# Minibinder replacements against an NADPH-dependent FMN reductase-like domain-containing protein

Target sequence: MKLHIITCSTRPGRIGPYVAKWFSEVAVQHGKFEVVPVDLAEFNLPVYDEPEHPIRQQYQHVHTKNWAASVSAADAYVFVTPEYNFGPPPSLLNALNYVYKEWNYKPAGIVSYGGISGGLRSAQILKQTLTTLKIMPMMEAVAIQNVSTLISEHKQFMPSEHHTSSAVTMLNELYKWAQALKTLR

Starting 66-residue binder: GRITHSEFYDRIRELARTSRTLDEFRARVRRLAEALAARGNGRFLRNLDYYQSIADLIFRRAARRR

Computed backbone of the complex, before any changes:
Amino acid sequence: MKLHIITCSTRPGRIGPYVAKWFSEVAVQHGKFEVVPVDLAEFNLPVYDEPEHPIRQQYQHVHTKNWAASVSAADAYVFVTPEYNFGPPPSLLNALNYVYKEWNYKPAGIVSYGGISGGLRSAQILKQTLTTLKIMPMMEAVAIQNVSTLISEHKQFMPSEHHTSSAVTMLNELYKWAQALKTLR
Amino acid sequence: GRITHSEFYDRIRELARTSRTLDEFRARVRRLAEALAARGNGRFLRNLDYYQSIADLIFRRAARRR
């Protein structure tokens, strides 16, 4: 089963790739999934620009077709996401809006990061959006408080023990749900 | 056509199974990224260090299972 680990931030100077690299490493070591790191920034999605409703899958733009193909290929997702003004980044919400059926009947885990909250407010808001896409969000999650203090001068995320144990717990649950939900597609 | 990240990592996993050493594997991954860039898909070459770091772990895991 394929796990797409999506770096959701796109701004210059973002730290999402360092967190996503760490989580991808944990997922490869965990060994239950075929790990696929995906960087949302590489898709260059403009603010939503499709003329037809996404449920019709009548995509006009190459950027939409490329994104749809990527989303469709996964059996499960992990969203590696910051918290911007208590919410998910606009780039992630925009990417979620672009396609619909490609998301359906797949579980997702959330690796949130930020300041004092560890991105938990963003994660809560994201879960509501995920359910409308028929994505099952995991209760098990990773929340990284004060993430900027955990990035080394060599651009590596330096986890504490509880970050890694939370990641493994989430991956275990994610695998169970991915197996179950695959029977519906 | 343009391959997905999923298709790229399918190729990575095949290269991991068929390469004898990490150095051979890394060279083959770089050549794959270069070939895709020559066909208009430069994303994997542009960020090769990032993709290679994850690919290396896939190789090491495959090597231990042999």

The site spanned a target strand (Glu34 to Asp39), neighbouring Lys2, and helical surface including Pro17 to Gln29, Glu42 and Phe43. The binder's helix 1 lay mainly along the strand, and its helix 3 ran from target Glu42 to Val28. All structures and effects on binding here were computed, and none was measured in a laboratory.

Each mutant was made from the baseline, the best design up to that point. Replacements always refer to the binder.

## 1. R2A and S53N

Binder Arg2, in a loop, grazed target Asn66, and Ser53 in helix 3 grazed target Lys21. The mutant was predicted to perform far worse than the baseline. Asn53 leaned on Lys21, Ala2 still brushed Asn66, and binder Tyr50 traded target Pro17 for Pro37. These small shifts did not explain so large a loss.

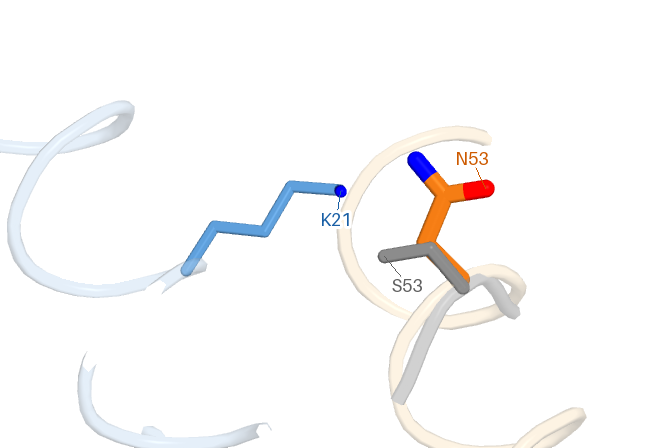
S53N beside target Lys21, with the old side chain gray, the new one orange and target residues blue. These views use one predicted model apiece and draw its polar contacts as dashes; the text follows the consensus of the predictions, so the two can differ.

## 2. Y50D, I54M and R61G

In helix 3, Tyr50 rested on target Pro17 and Lys21, Ile54 sat against Lys21, Ser24 and Pro37, and Arg61 skimmed Val28, Gln29 and Gly31. The modelled bond with the target was weaker than the baseline's. Met54 reached target Val28 and Val35, but Asp50 and Gly61 held no lasting contact, and binder Ile58 left Val28. Lost packing may have outweighed a new hydrogen bond from binder Ser53 to Lys21.

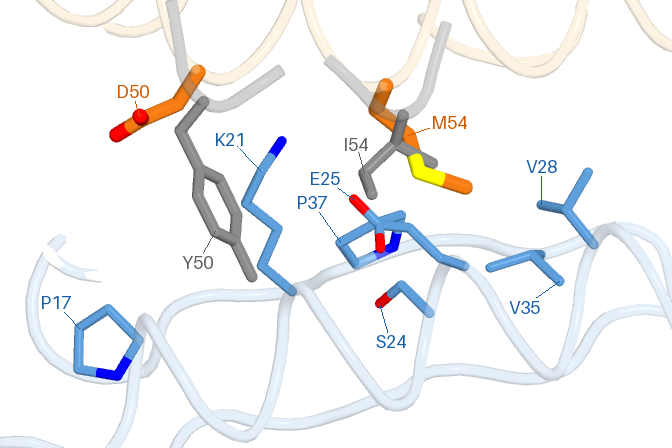
I54M and Y50D with target Pro17, Lys21, Ser24, Val28 and Pro37.

## 3. R13D

Arg13 in helix 1 lay against target Glu34 and hydrogen-bonded to the backbone of Val35. The binder bearing R13D was predicted to stick far less well than the baseline, and it could not be placed reliably. Aspartate is short, cannot donate that hydrogen bond and would bring negative charge towards Glu34, all plausible reasons.

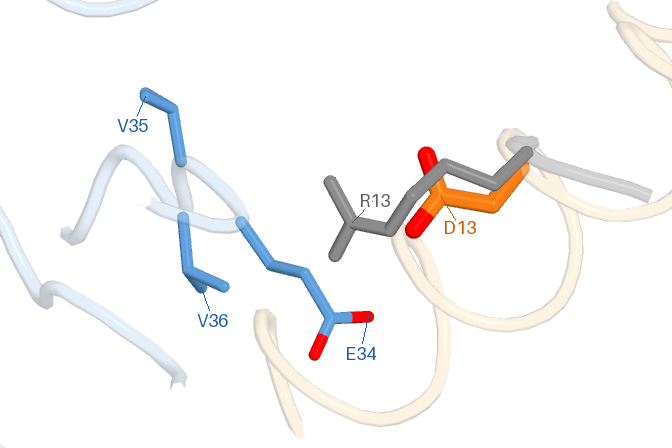
R13D beside target Glu34, Val35 and Val36.

## 4. T4D and I54A

Binder Thr4, in the loop before helix 1, touched target Ala69, while Ile54 covered target Lys21, Ser24 and Pro37. The pair caused a large drop in predicted affinity and left the binding position uncertain. Alanine may have left a gap, or aspartate may have suited the nonpolar Ala69 poorly.

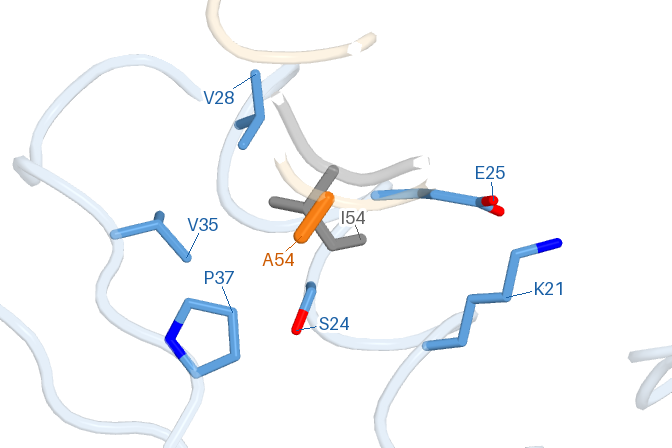
I54A among target Lys21, Ser24, Val28 and Pro37.

## 5. Y9F and A63E

Tyr9 in helix 1 rested on target Pro37, and Ala63 in helix 3 was clear of the target. Together the replacements helped predicted binding, and both entered the baseline. Phe9 kept the Pro37 contact, Glu63 stayed off the interface, and binder Arg64 gained a hydrogen bond to target Gln29. Binder Arg13 also drew near the similarly charged target Lys2. Removing the hydroxyl may have suited a nonpolar spot, though Glu63 could have contributed indirectly.

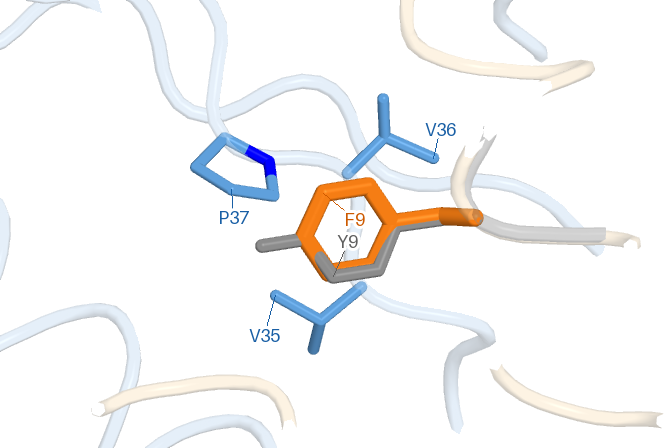
Y9F beside target Val35, Val36 and Pro37.

## 6. S6R

Ser6 in helix 1 hydrogen-bonded to target Lys2 and nestled against Val36. With S6R, the predictions left the baseline much the better binder and gave no dependable arrangement of the complex. Arginine was probably too bulky here, and its charge would repel Lys2.

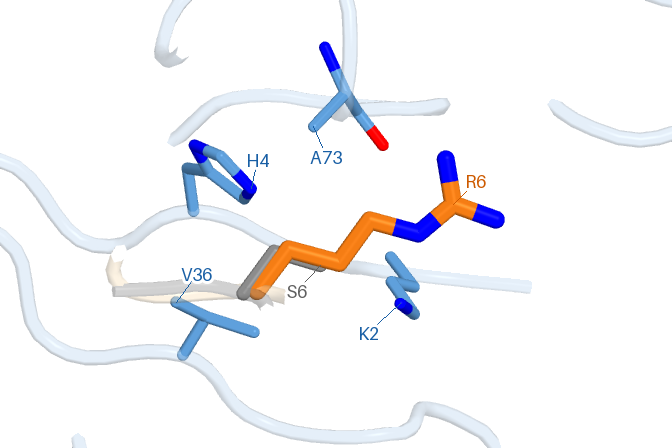
S6R, laid onto the earlier design's pose, near target Lys2, His4, Val36 and Ala73.

## 7. F9L

The ring of binder Phe9 lay on target Pro37. The mutant performed far worse than the baseline in the predictions, with no clear binding position. Leucine is also hydrophobic, so the loss suggested a need for the broad, flat face that aromatic rings offer to proline.

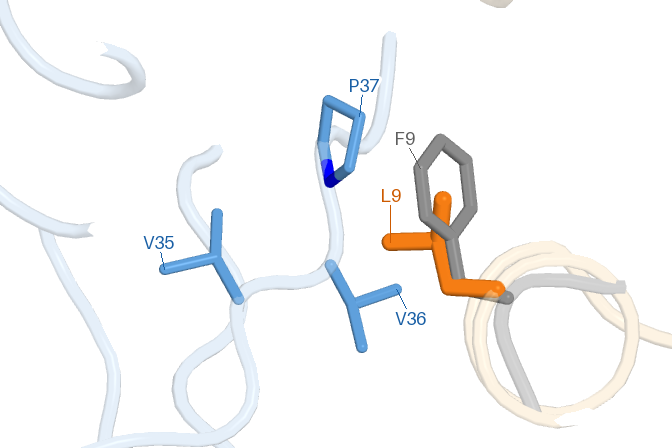
F9L, laid onto the earlier design's pose, beside target Val35, Val36 and Pro37.

## 8. H5I and R13H

In helix 1, His5 touched target Val38 and Phe43 and hydrogen-bonded to Glu42. Arg13 formed a salt bridge with target Glu34 and a hydrogen bond to the Val35 backbone. The computed bond with the target was much weaker than the baseline's. Ile5 kept the nonpolar contacts and added Val36 but lost Glu42, while His13 merely leaned on Glu34. The missing polar links were a likely cause, and histidine may have been too short to stand in for arginine.

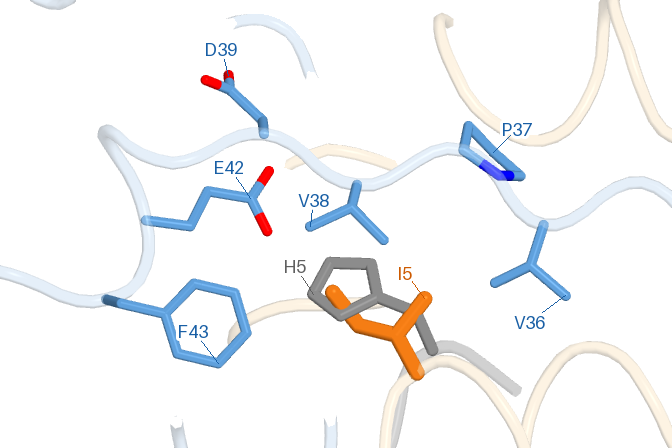
H5I with target Val36, Val38, Glu42 and Phe43.

## 9. R64T

Arg64, near the end of helix 3, hydrogen-bonded to target Gln29. The binder bearing R64T was expected to stick about as well as the baseline, which was retained. Thr64 made no persistent contact, so this peripheral hydrogen bond apparently added little.

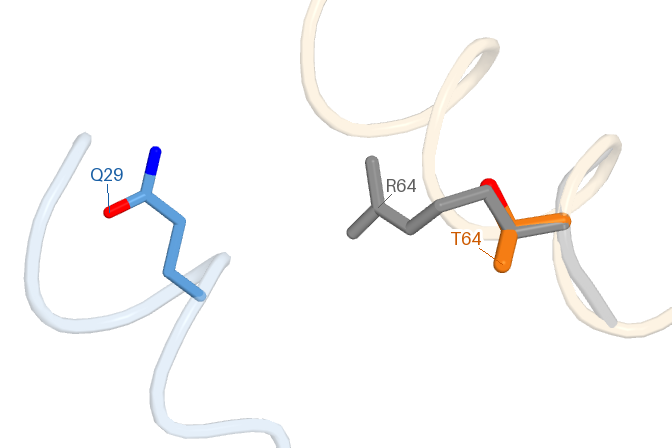
R64T near target Gln29.

## 10. L45Y, I54F and R61A

In helix 3, Leu45 was off the interface, Ile54 touched target Ser24 and Pro37, and Arg61 lay on Val28. The combination reduced predicted affinity. Tyr45 stayed clear, Phe54 added target Lys21, and Ala61 only grazed Val28. Binder Tyr50 moved from target Pro17 and Lys21 to Asp39, perhaps displaced by the larger residue one turn away. The shortened side chain at 61 could also have mattered.

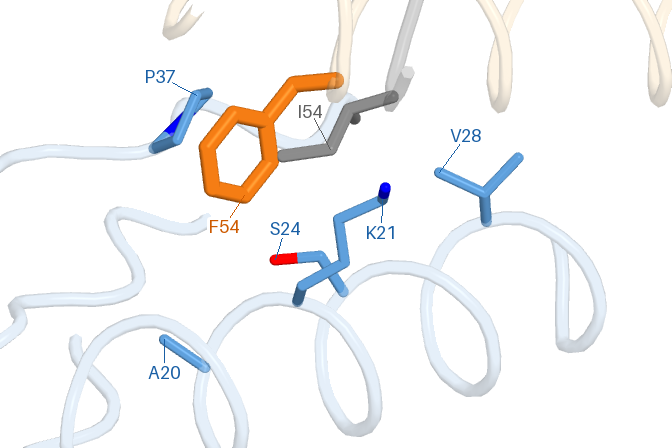
I54F among target Ala20, Lys21, Ser24, Val28 and Pro37.

## 11. R43Y

Binder Arg43 in helix 3 lay against target Glu42 without a salt bridge. The replacement helped predicted binding and was carried forward. Tyr43 kept that contact and hydrogen-bonded to target Asp39. Binder Arg2 formed a salt bridge with Glu42, and His5 reached target Pro37 and the Asp39 backbone, while His5, Asn47 and Tyr51 lost their hydrogen bonds to Glu42. Tyrosine may have packed better here than flexible arginine, but the rearrangement obscured the source of the gain.

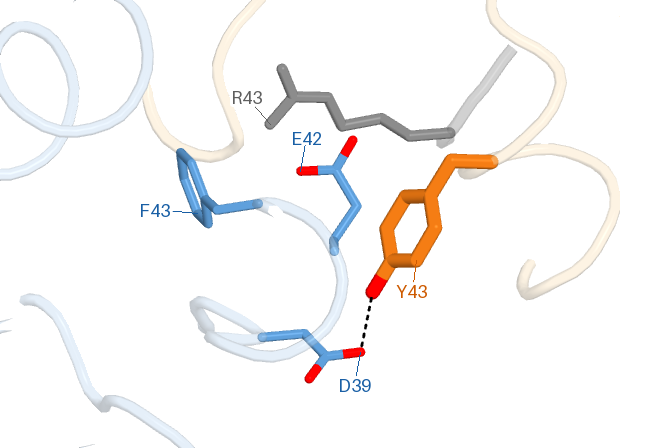
R43Y beside target Asp39, Glu42 and Phe43.

## 12. R2A, D10P and R61G

Binder Arg2 paired with target Glu42 and touched Asn66. Asp10 in helix 1 paired with target Lys2, close to the similarly charged Glu34, and Arg61 skimmed the surface around Gln29. The baseline remained the better binder in the predictions. The salt bridges disappeared, Gly61 made no contact, and binder Ser6 let go of target Lys2 and Val36. Losing the hold on Lys2 may have hurt, and proline could have distorted helix 1.

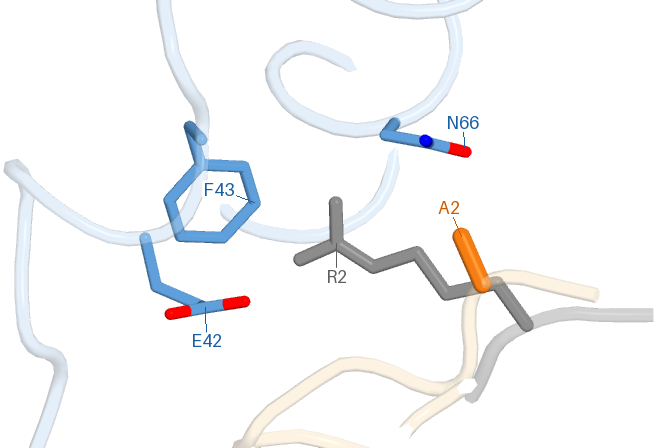
R2A near target Glu42, Phe43 and Asn66.

## 13. F8Y, Y43V and A55N

Binder Phe8 in helix 1 and Ala55 in helix 3 had no regular target contact, whereas Tyr43 hydrogen-bonded to target Asp39 and touched Glu42. The mutant was predicted to outperform the baseline and took its place. Val43 still touched Glu42, while Tyr8 and Asn55 stayed off the interface. Binder Arg46 replaced Arg2 in the salt bridge with Glu42, Arg13 paired with target Glu34, and Phe9 extended onto Val36. Better seating of both helices may explain the gain, though no replacement could be credited alone. The tyrosine's bond to Asp39 was evidently dispensable.

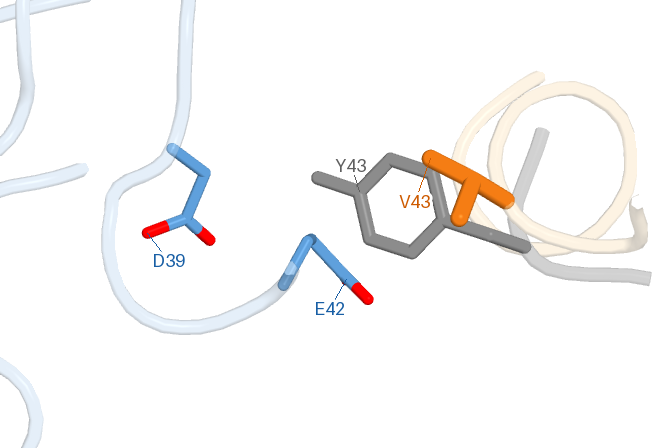
Y43V beside target Asp39 and Glu42.

## 14. R2K, F9L and R13N

Binder Arg2 brushed target Asn66, Phe9 covered Val36 and Pro37, and Arg13 gripped Glu34 and the Val35 backbone. The modelled bond with the target was far weaker than the baseline's. The new lysine made no lasting contact, Leu9 slid off Pro37 towards Glu34 and Val35, and Asn13 only grazed Glu34. Helix 1 probably lost its anchors, which new hydrogen bonds from binder Arg61 and Arg65 to the target backbone did not offset.

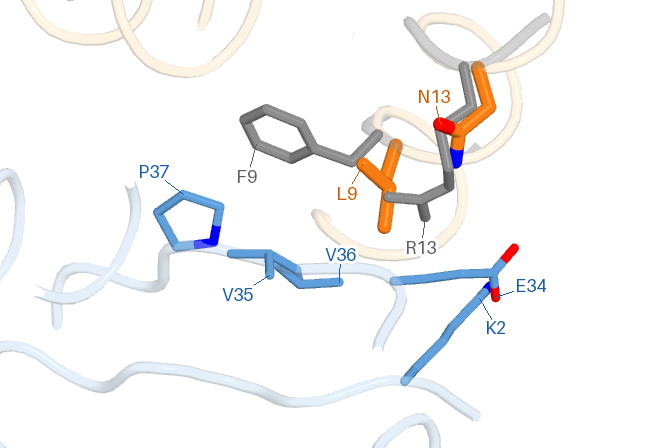
F9L and R13N with target Lys2, Glu34, Val35, Val36 and Pro37.

## 15. R46E and R65G

In helix 3, Arg46 formed a salt bridge with target Glu42, and Arg65 just reached Gly31. The mutant was predicted to stick about as well as the baseline and was not adopted. Neither new residue held the target, but binder His5 regained its hydrogen bond to Glu42 and Ile54 touched target Lys21. Glu42 seemed able to change partners at little cost.

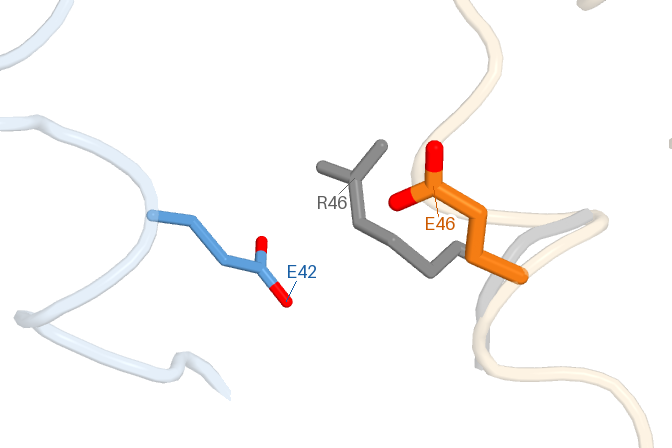
R46E near target Glu42.

## 16. T4V, F9L and V43I

Binder Thr4 touched target Ala69, Phe9 lay over Val36 and Pro37, and Val43 met Glu42. The set sharply reduced predicted affinity, and no trustworthy complex emerged. F9L had done the same alone, making it the likeliest cause and leaving the other replacements hard to judge.

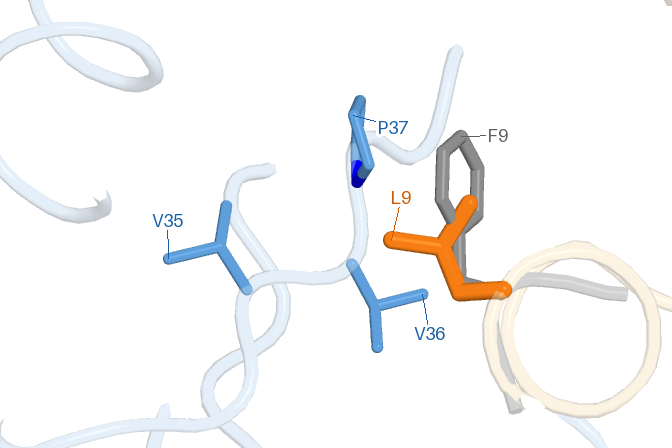
F9L beside target Val35, Val36 and Pro37.

## 17. R13L, L57N and R61L

Binder Arg13 held target Glu34 and the Val35 backbone. In helix 3, Leu57 spanned target Glu25, Val28 and Gln29, and Arg61 lay on Val28 and hydrogen-bonded to the Gln29 backbone. These replacements greatly hindered predicted binding. Leu13 touched Glu34 without the polar links, Asn57 kept only Val28, and Leu61 merely skimmed Val28 and Gly31. Removing Arg13 probably mattered, as in earlier mutants, and thinner packing along helix 3 may have added to the loss.

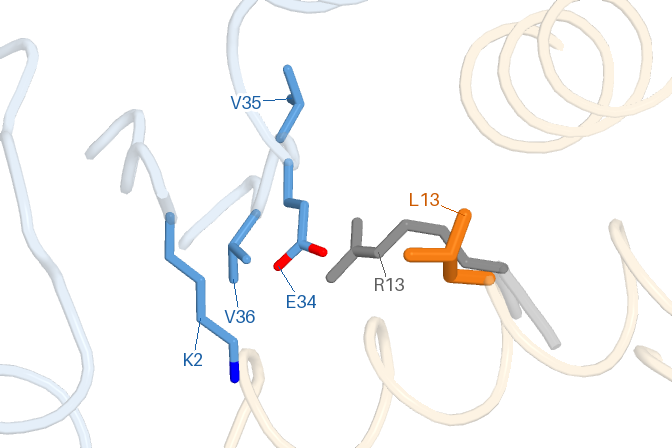
R13L near target Lys2, Glu34, Val35 and Val36.

## The best design

Sequence, from mutant 13: GRITHSEYFDRIRELARTSRTLDEFRARVRRLAEALAARGNGVFLRNLDYYQSINDLIFRRAERRR

It differed from the start by F8Y, Y9F, R43V, A55N and A63E. Its predicted binding was far better, and its interface was modelled with confidence.

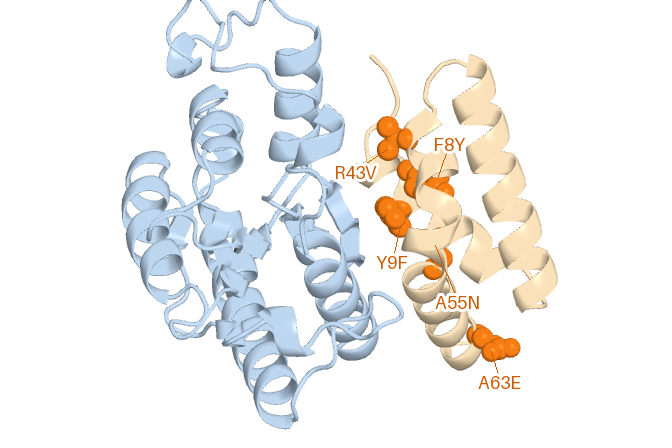
The final complex, with the target pale blue, the binder pale orange and side chains that differ from the start as orange spheres.

## What the target wanted

The clearest evidence concerned helix 1. The predictions favored an aromatic ring at binder position 9 over target Val36 and Pro37, and arginine at 13 to reach Glu34 and the Val35 backbone. They also favored a small polar residue at 6 beside target Lys2. Leucine at 9, arginine at 6 and every tested substitute at 13 were choices to avoid, although only aspartate was tried alone there.

Evidence from combined replacements was less direct. It favored keeping His5 against target Val38 and Phe43, and Asp10 paired with Lys2, with no proline in that helix. Along helix 3, it favored aromatic Tyr50 on target Pro17 and Lys21, medium-sized branched Ile54 on Ser24 and Pro37, and hydrophobic Leu57 and long Arg61 over Val28.

At binder position 43, beside target Glu42, the predictions favored designs with uncharged tyrosine or valine over the original arginine. The polar contacts of binder Arg46 and Arg64 appeared expendable, so a salt bridge or hydrogen bond at the rim was a poor guide to predicted affinity.